Single-residue changes to a minibinder against an SRCR domain-containing protein

The target is a metazoan SRCR domain-containing protein.

Target sequence: MLELLGSTPPACYDGSIRLVGGTNSMEGRVEVCSSGAWGTVCDDSWDSTDAGVVCRQLGYGSGTAFGSAYFGQGNGSIVLDDVQCVGSESYLTNCTHTTNHNCGHSEDAGVRCALCTTGSIRLVGGSHDWEGRVE

Starting minibinder: MKHMSLKFILKNWKEIKEEIKNSNDKQEIKGIFDNMKIAAENAESKEDLRILKEKLKELKKEVEKSDNKYAKMQSSKIDTMIYIIERLLQ

Every structure and every effect on binding described here comes from computation, and none has been measured.

The first design changes I84L in helix 4 of the binder and ranks lower than the starting sequence. Neither version can be placed reliably on the target, so contacts cannot explain the difference. The starting sequence remains the current lead.

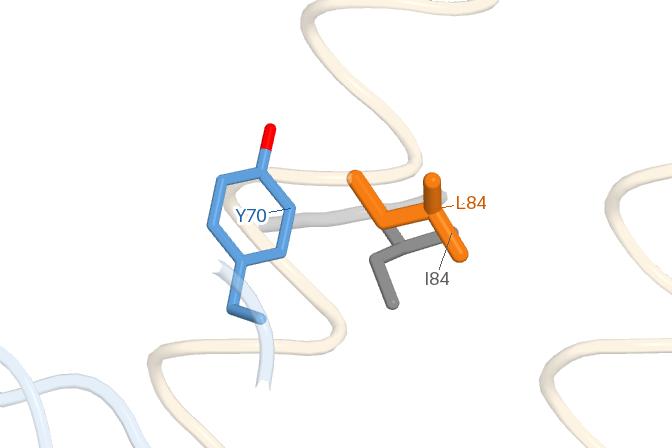
I84L beside target Y70, with the old side chain in gray, the new one in orange and the target residue in blue. Throughout, dashed lines are the polar contacts of just the one model drawn; the discussion ignores those that don't recur across predictions.

K26V, in helix 2, is a predicted loss. It trades a long, positively charged side chain for a short hydrophobic one, but the binding mode is uncertain before and after, and no particular interaction can be blamed.

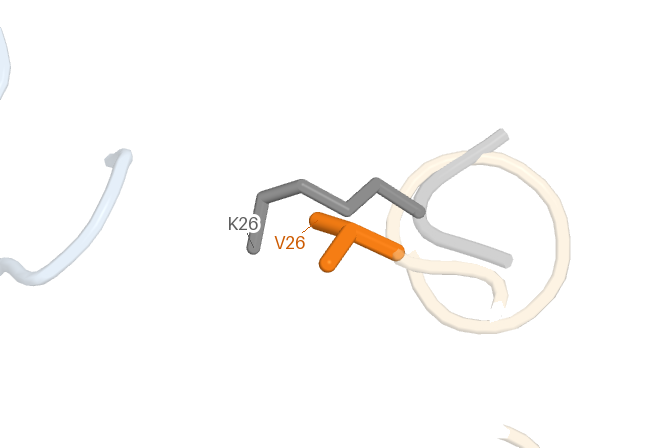
K26V, with the old binder overlaid on the new pose.

S76Y, in helix 4, also ranks lower. A large aromatic ring in place of the small serine leaves the binder still without a dependable position on the target.

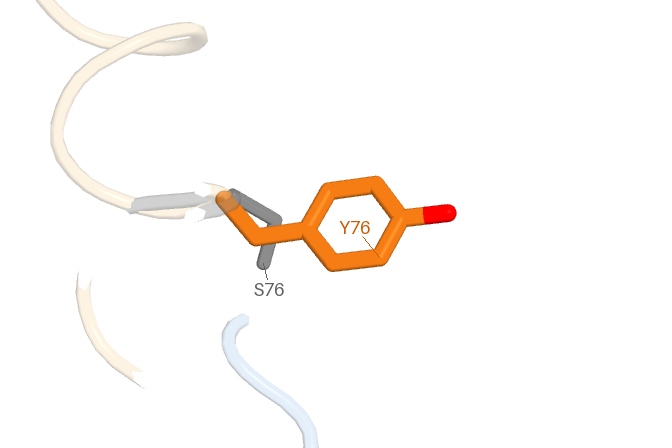
S76Y, with the old binder superimposed on the new pose.

S76V, at the same position, is a large predicted gain. The binder now has a well-defined place on the target, with V76 nestled against target D43, W46, A65, F66 and G67. Valine probably supplies nonpolar surface that serine lacks, while fitting a space that may be too tight for tyrosine. This design becomes the current lead.

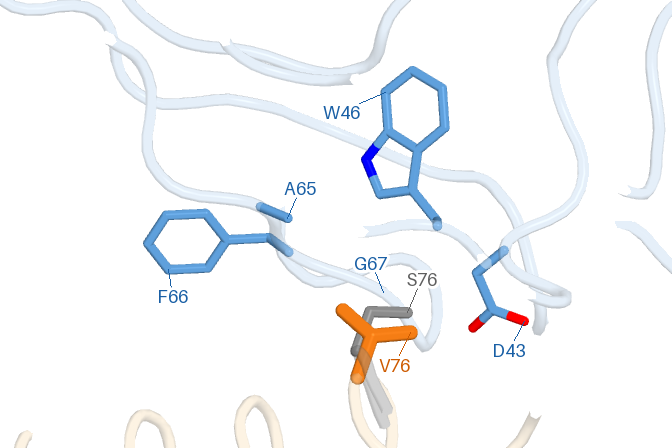
S76V among target D43, W46, A65, F66 and G67.

K14E, in helix 1, is expected to enhance affinity. Neither lysine nor glutamate keeps a steady contact with the target here, and elsewhere binder K26 loses its salt bridge to target E107. The contacts do not account for the benefit of this charge reversal. K14E is carried forward with S76V.

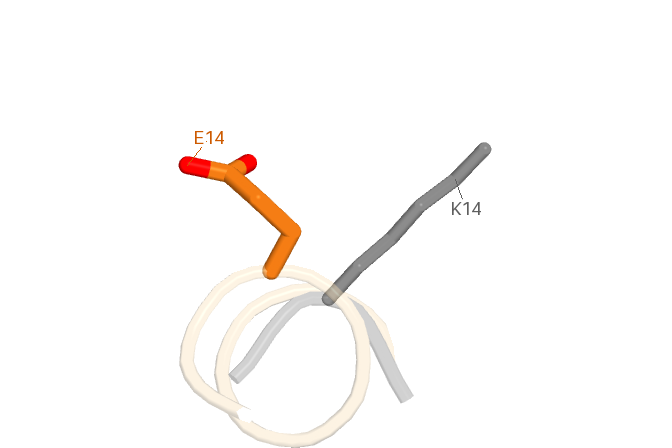
K14E, with no target residue near enough to show.

With M73S, in helix 4, the design ranks higher. Methionine lies against target D44 and makes a backbone-to-backbone hydrogen bond with target S45. Serine keeps that bond and rests against S45 instead. Elsewhere, binder K77 gains a salt bridge to target D44, while binder K26 meets target C103 and recovers its bridge to E107. Removing the bulky methionine may give the lysines better access to these acidic loops. The current lead now carries K14E, M73S and S76V.

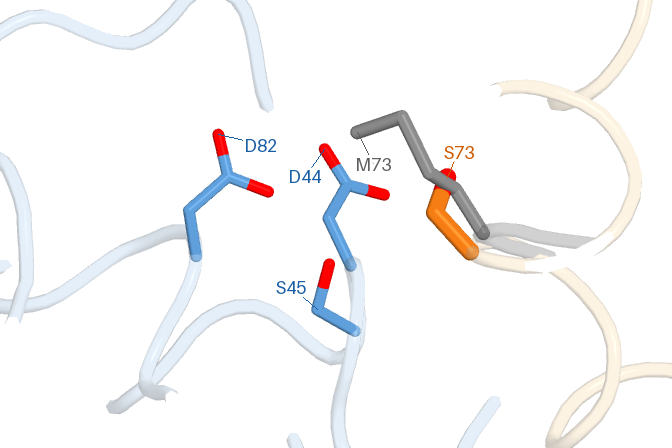
M73S with target D44, S45 and D82.

Y83L, in helix 4, produces a large predicted loss. Tyrosine spans target T64, F66 and Y70, whereas leucine reaches only F66. Binder K37 also loses its hydrogen bond to the backbone of target A69. Hydrophobic character alone seems insufficient on this partly aromatic surface, which a broad ring covers better.

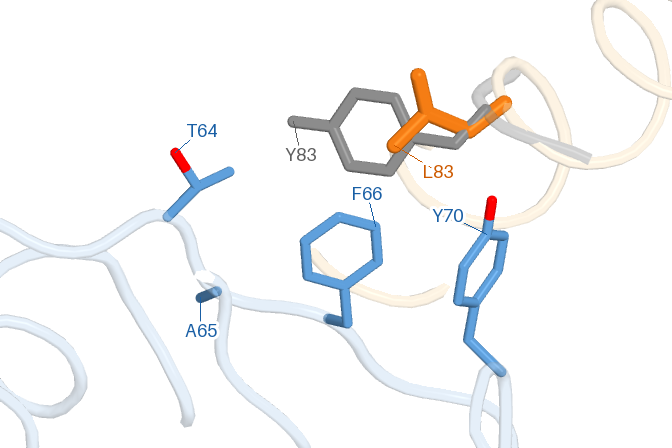
Y83L against target T64, A65, F66 and Y70.

R87L, one turn further along helix 4, ranks below the current lead. Arginine lies alongside target Y70 and hydrogen bonds to it, while leucine only grazes it. Binder Y83 picks up a hydrogen bond to target R112 but gives up its contact with T64. The new bond apparently does not make up for the lost interactions.

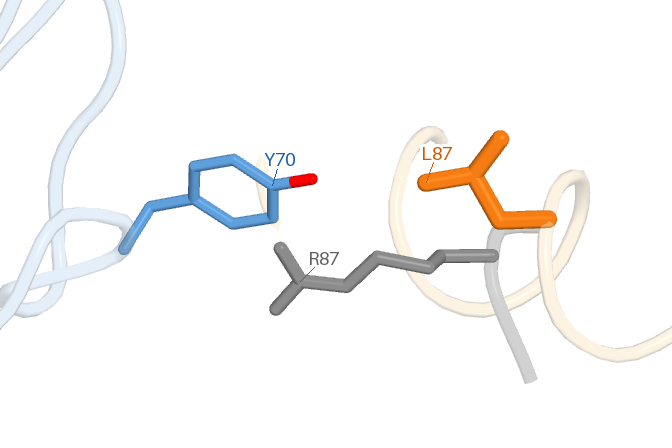
R87L next to target Y70.

T80V, in helix 4, is expected to reduce affinity sharply. Threonine hydrogen bonds to the backbone of target G67 and fits against G67, S68 and Y70. With valine, the binder no longer has a reliable placement. The two side chains are nearly the same shape, with a methyl replacing the hydroxyl, which points to the hydrogen bond as the important feature.

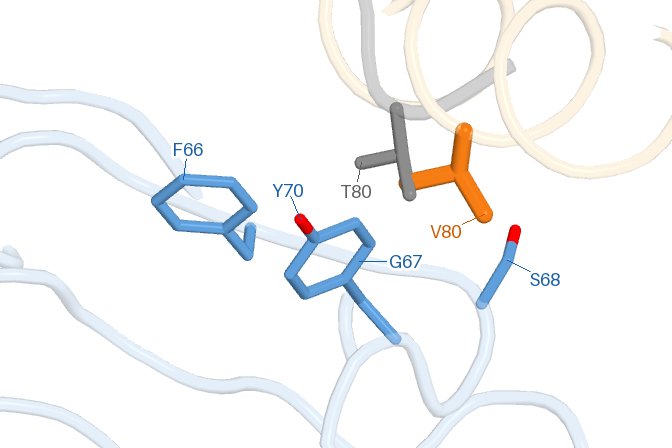
T80V near target F66, G67, S68 and Y70.

Q27R, in helix 2, ranks about level with the current lead. Glutamine's hydrogen bond to the backbone of target N102 gives way to a simple contact between arginine and N102. Binder K26 gains a salt bridge to target D82 while losing its contacts with N102 and C103 and its bridge to E107. These shifts may roughly cancel, and the change is not kept.

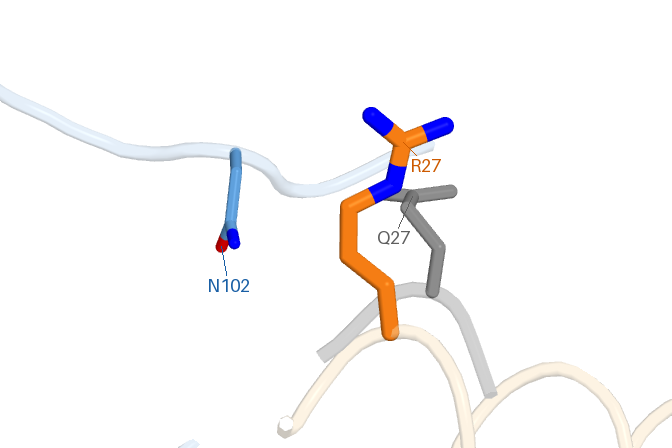
Q27R beside target N102.

The design with K26Y, in helix 2, ranks far lower. In the current lead, this lysine runs along target D44, N102 and C103 and forms salt bridges with D44 and E107. Tyrosine retains only a glancing contact with D44. A neutral, rigid ring seems a poor substitute for a flexible positive charge among these carboxylates.

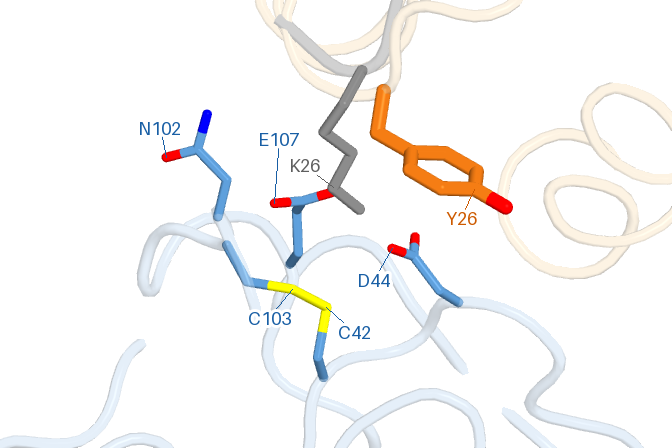
K26Y with target C42, D44, N102, C103 and E107.

Y83K, in helix 4, is a large predicted loss. Like leucine, lysine keeps the contact with target F66 but misses T64 and Y70, and binder K37 again loses its bond to the backbone of target A69. Binder K26 gains a salt bridge to target D81 but lets go of C103 and E107. Since a nonpolar and a charged replacement fare alike, the tyrosine's broad shape is probably what matters.

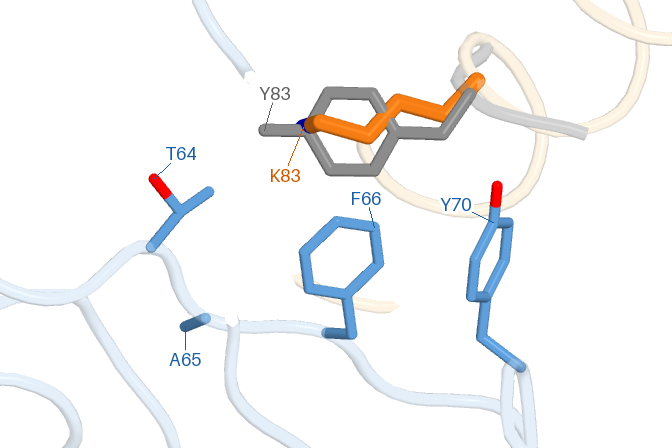
Y83K facing target T64, A65, F66 and Y70.

I84V, in helix 4, ranks far below the current lead. Both residues touch target Y70, yet hydrogen bonds disappear along helix 2: binder Q27 to the target N102 backbone, binder D34 to target S106, and binder K37 to the target S68 backbone. The local contact does not explain so large an effect. The shorter side chain may alter how the helices sit together on the target.

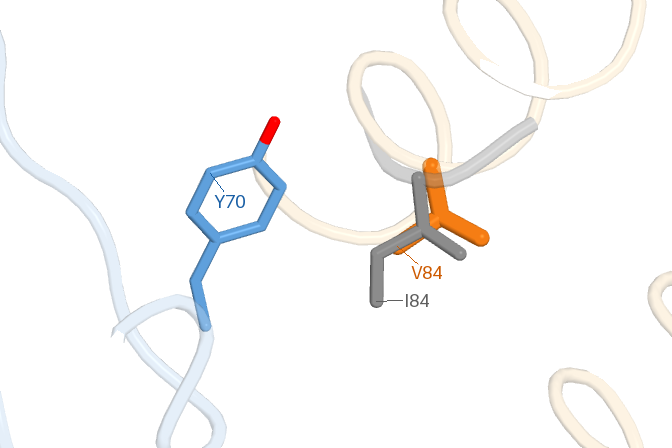
I84V alongside target Y70.

For Q74I, in helix 4, the prediction is a steep loss. Glutamine hydrogen bonds to target D44, and with isoleucine the binding mode becomes uncertain. A branched hydrocarbon cannot donate that bond and is likely a poor neighbor for the carboxylate.

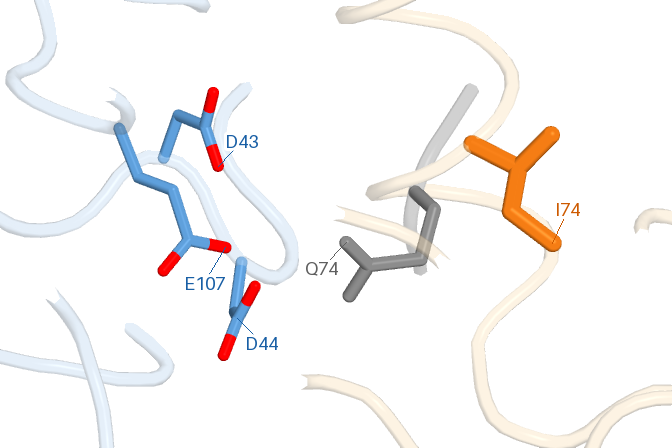
Q74I overlaid on the earlier design's pose, with target D43, D44 and E107.

K26L, in helix 2, is expected to reduce affinity greatly. Without the lysine that bridges to target D44 and E107, the binder cannot be positioned with confidence. Valine, tyrosine and leucine have each ranked below lysine here, consistent with a need for positive charge, although valine was tried before the binder had a defined placement.

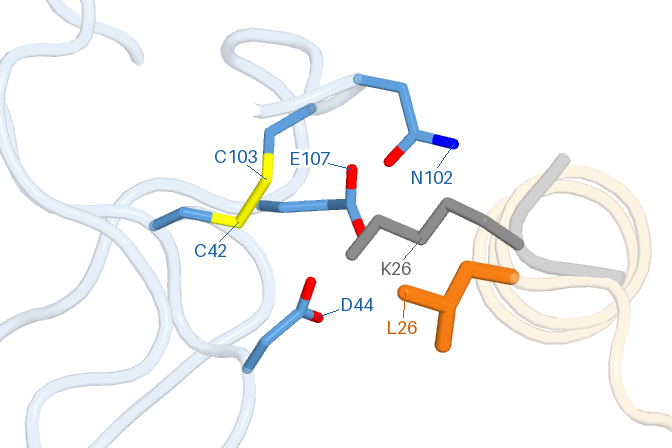
K26L superimposed on the earlier design's pose, with target C42, D44, N102, C103 and E107.

K77N, in helix 4, ranks much lower. Lysine sits against target D43 and E107 and forms salt bridges with D43, D44 and E107. The asparagine design has no dependable binding mode. Asparagine is polar but short and neutral, suggesting that polarity alone does not satisfy this acidic cluster.

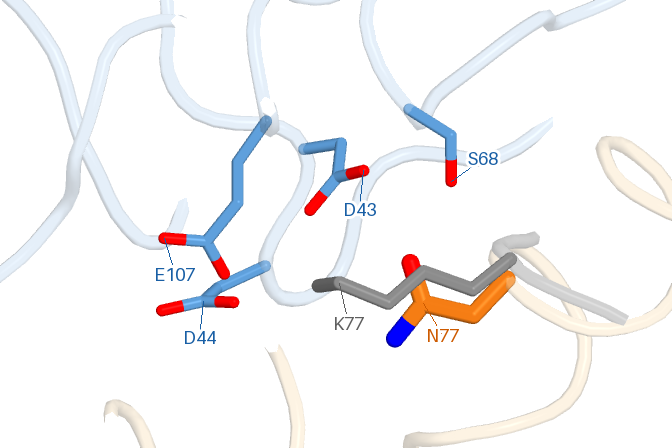
K77N placed on the earlier design's pose, with target D43, D44, S68 and E107.

K77A likewise gives a large predicted loss. Alanine has neither the reach nor the charge to pair with target D43, D44 and E107, and the complex is again poorly defined. Both replacements support a role for this lysine as an electrostatic anchor.

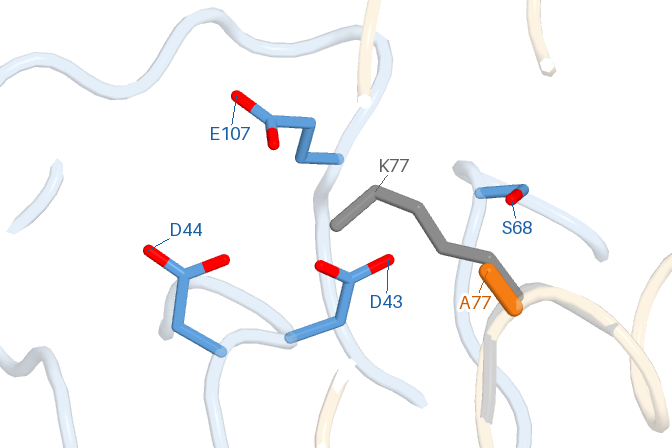
K77A overlaid on the earlier design's pose, with target D43, D44, S68 and E107.

K30R, in helix 2, leaves predicted affinity about unchanged. Lysine hydrogen bonds to target S106 and touches E107. Arginine stays against E107, adds a salt bridge to it, and hydrogen bonds to the backbone of target N102 instead of S106. Binder Q27 loses its own bond to that backbone, so this looks like an even exchange of polar contacts. The change is not kept.

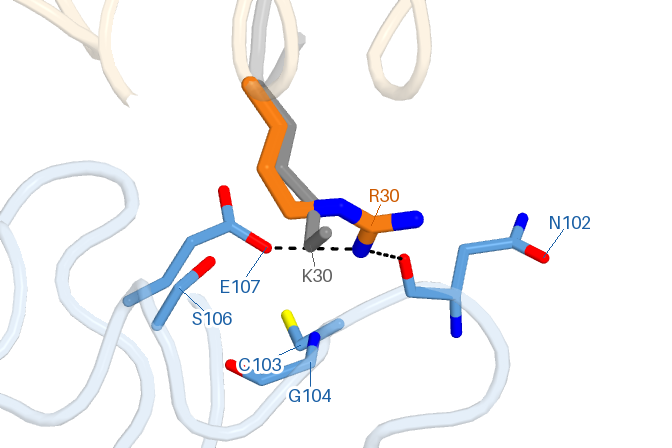
K30R with target N102, C103, G104, S106 and E107.

The best design overall carries K14E, M73S and S76V. It ranks far higher than the starting sequence and has a confidently predicted interface formed by helices 2 and 4.

Final sequence: MKHMSLKFILKNWEEIKEEIKNSNDKQEIKGIFDNMKIAAENAESKEDLRILKEKLKELKKEVEKSDNKYAKSQSVKIDTMIYIIERLLQ

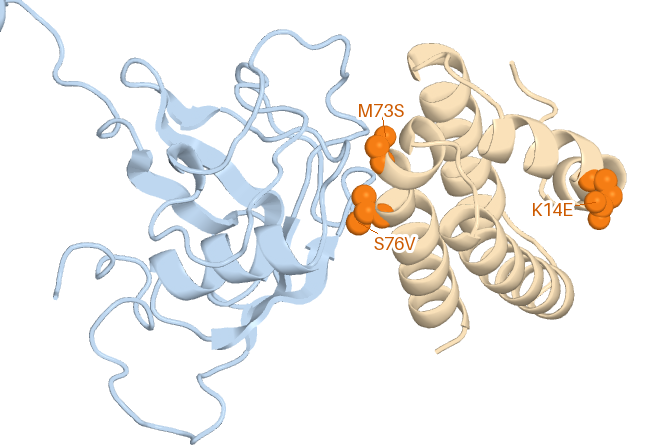
The final complex, with the target in pale blue, the binder in pale orange and the side chains that differ from the start as orange spheres.

Against this target, the predictions favor a compact hydrophobic side chain at binder position 76, facing target W46, A65 and F66. Valine there gives the decisive gain, whereas serine and tyrosine leave the interface undefined. Nearby, serine is preferred to methionine at binder position 73. Glutamate is favored over lysine at position 14, for reasons the contacts do not reveal.

Toward the acidic target residues D43, D44 and E107, the predictions favor long, positively charged side chains at binder positions 26 and 77 and a hydrogen bond donor such as glutamine at 74. Along the target surface from T64 to Y70, they favor the binder's T80 hydroxyl, the ring of Y83, the full isoleucine at 84 and the long, hydrogen-bonding R87. Binder positions 27 and 30 accept arginine with no clear benefit, while D34 and K37 contribute hydrogen bonds but were not varied.

The changes to avoid, by these predictions, are removing the charge at binder position 26 or 77, replacing the ring at 83, shortening or reshaping I84, and putting hydrophobic residues in place of the hydrogen-bonding ones at 74, 80 and 87.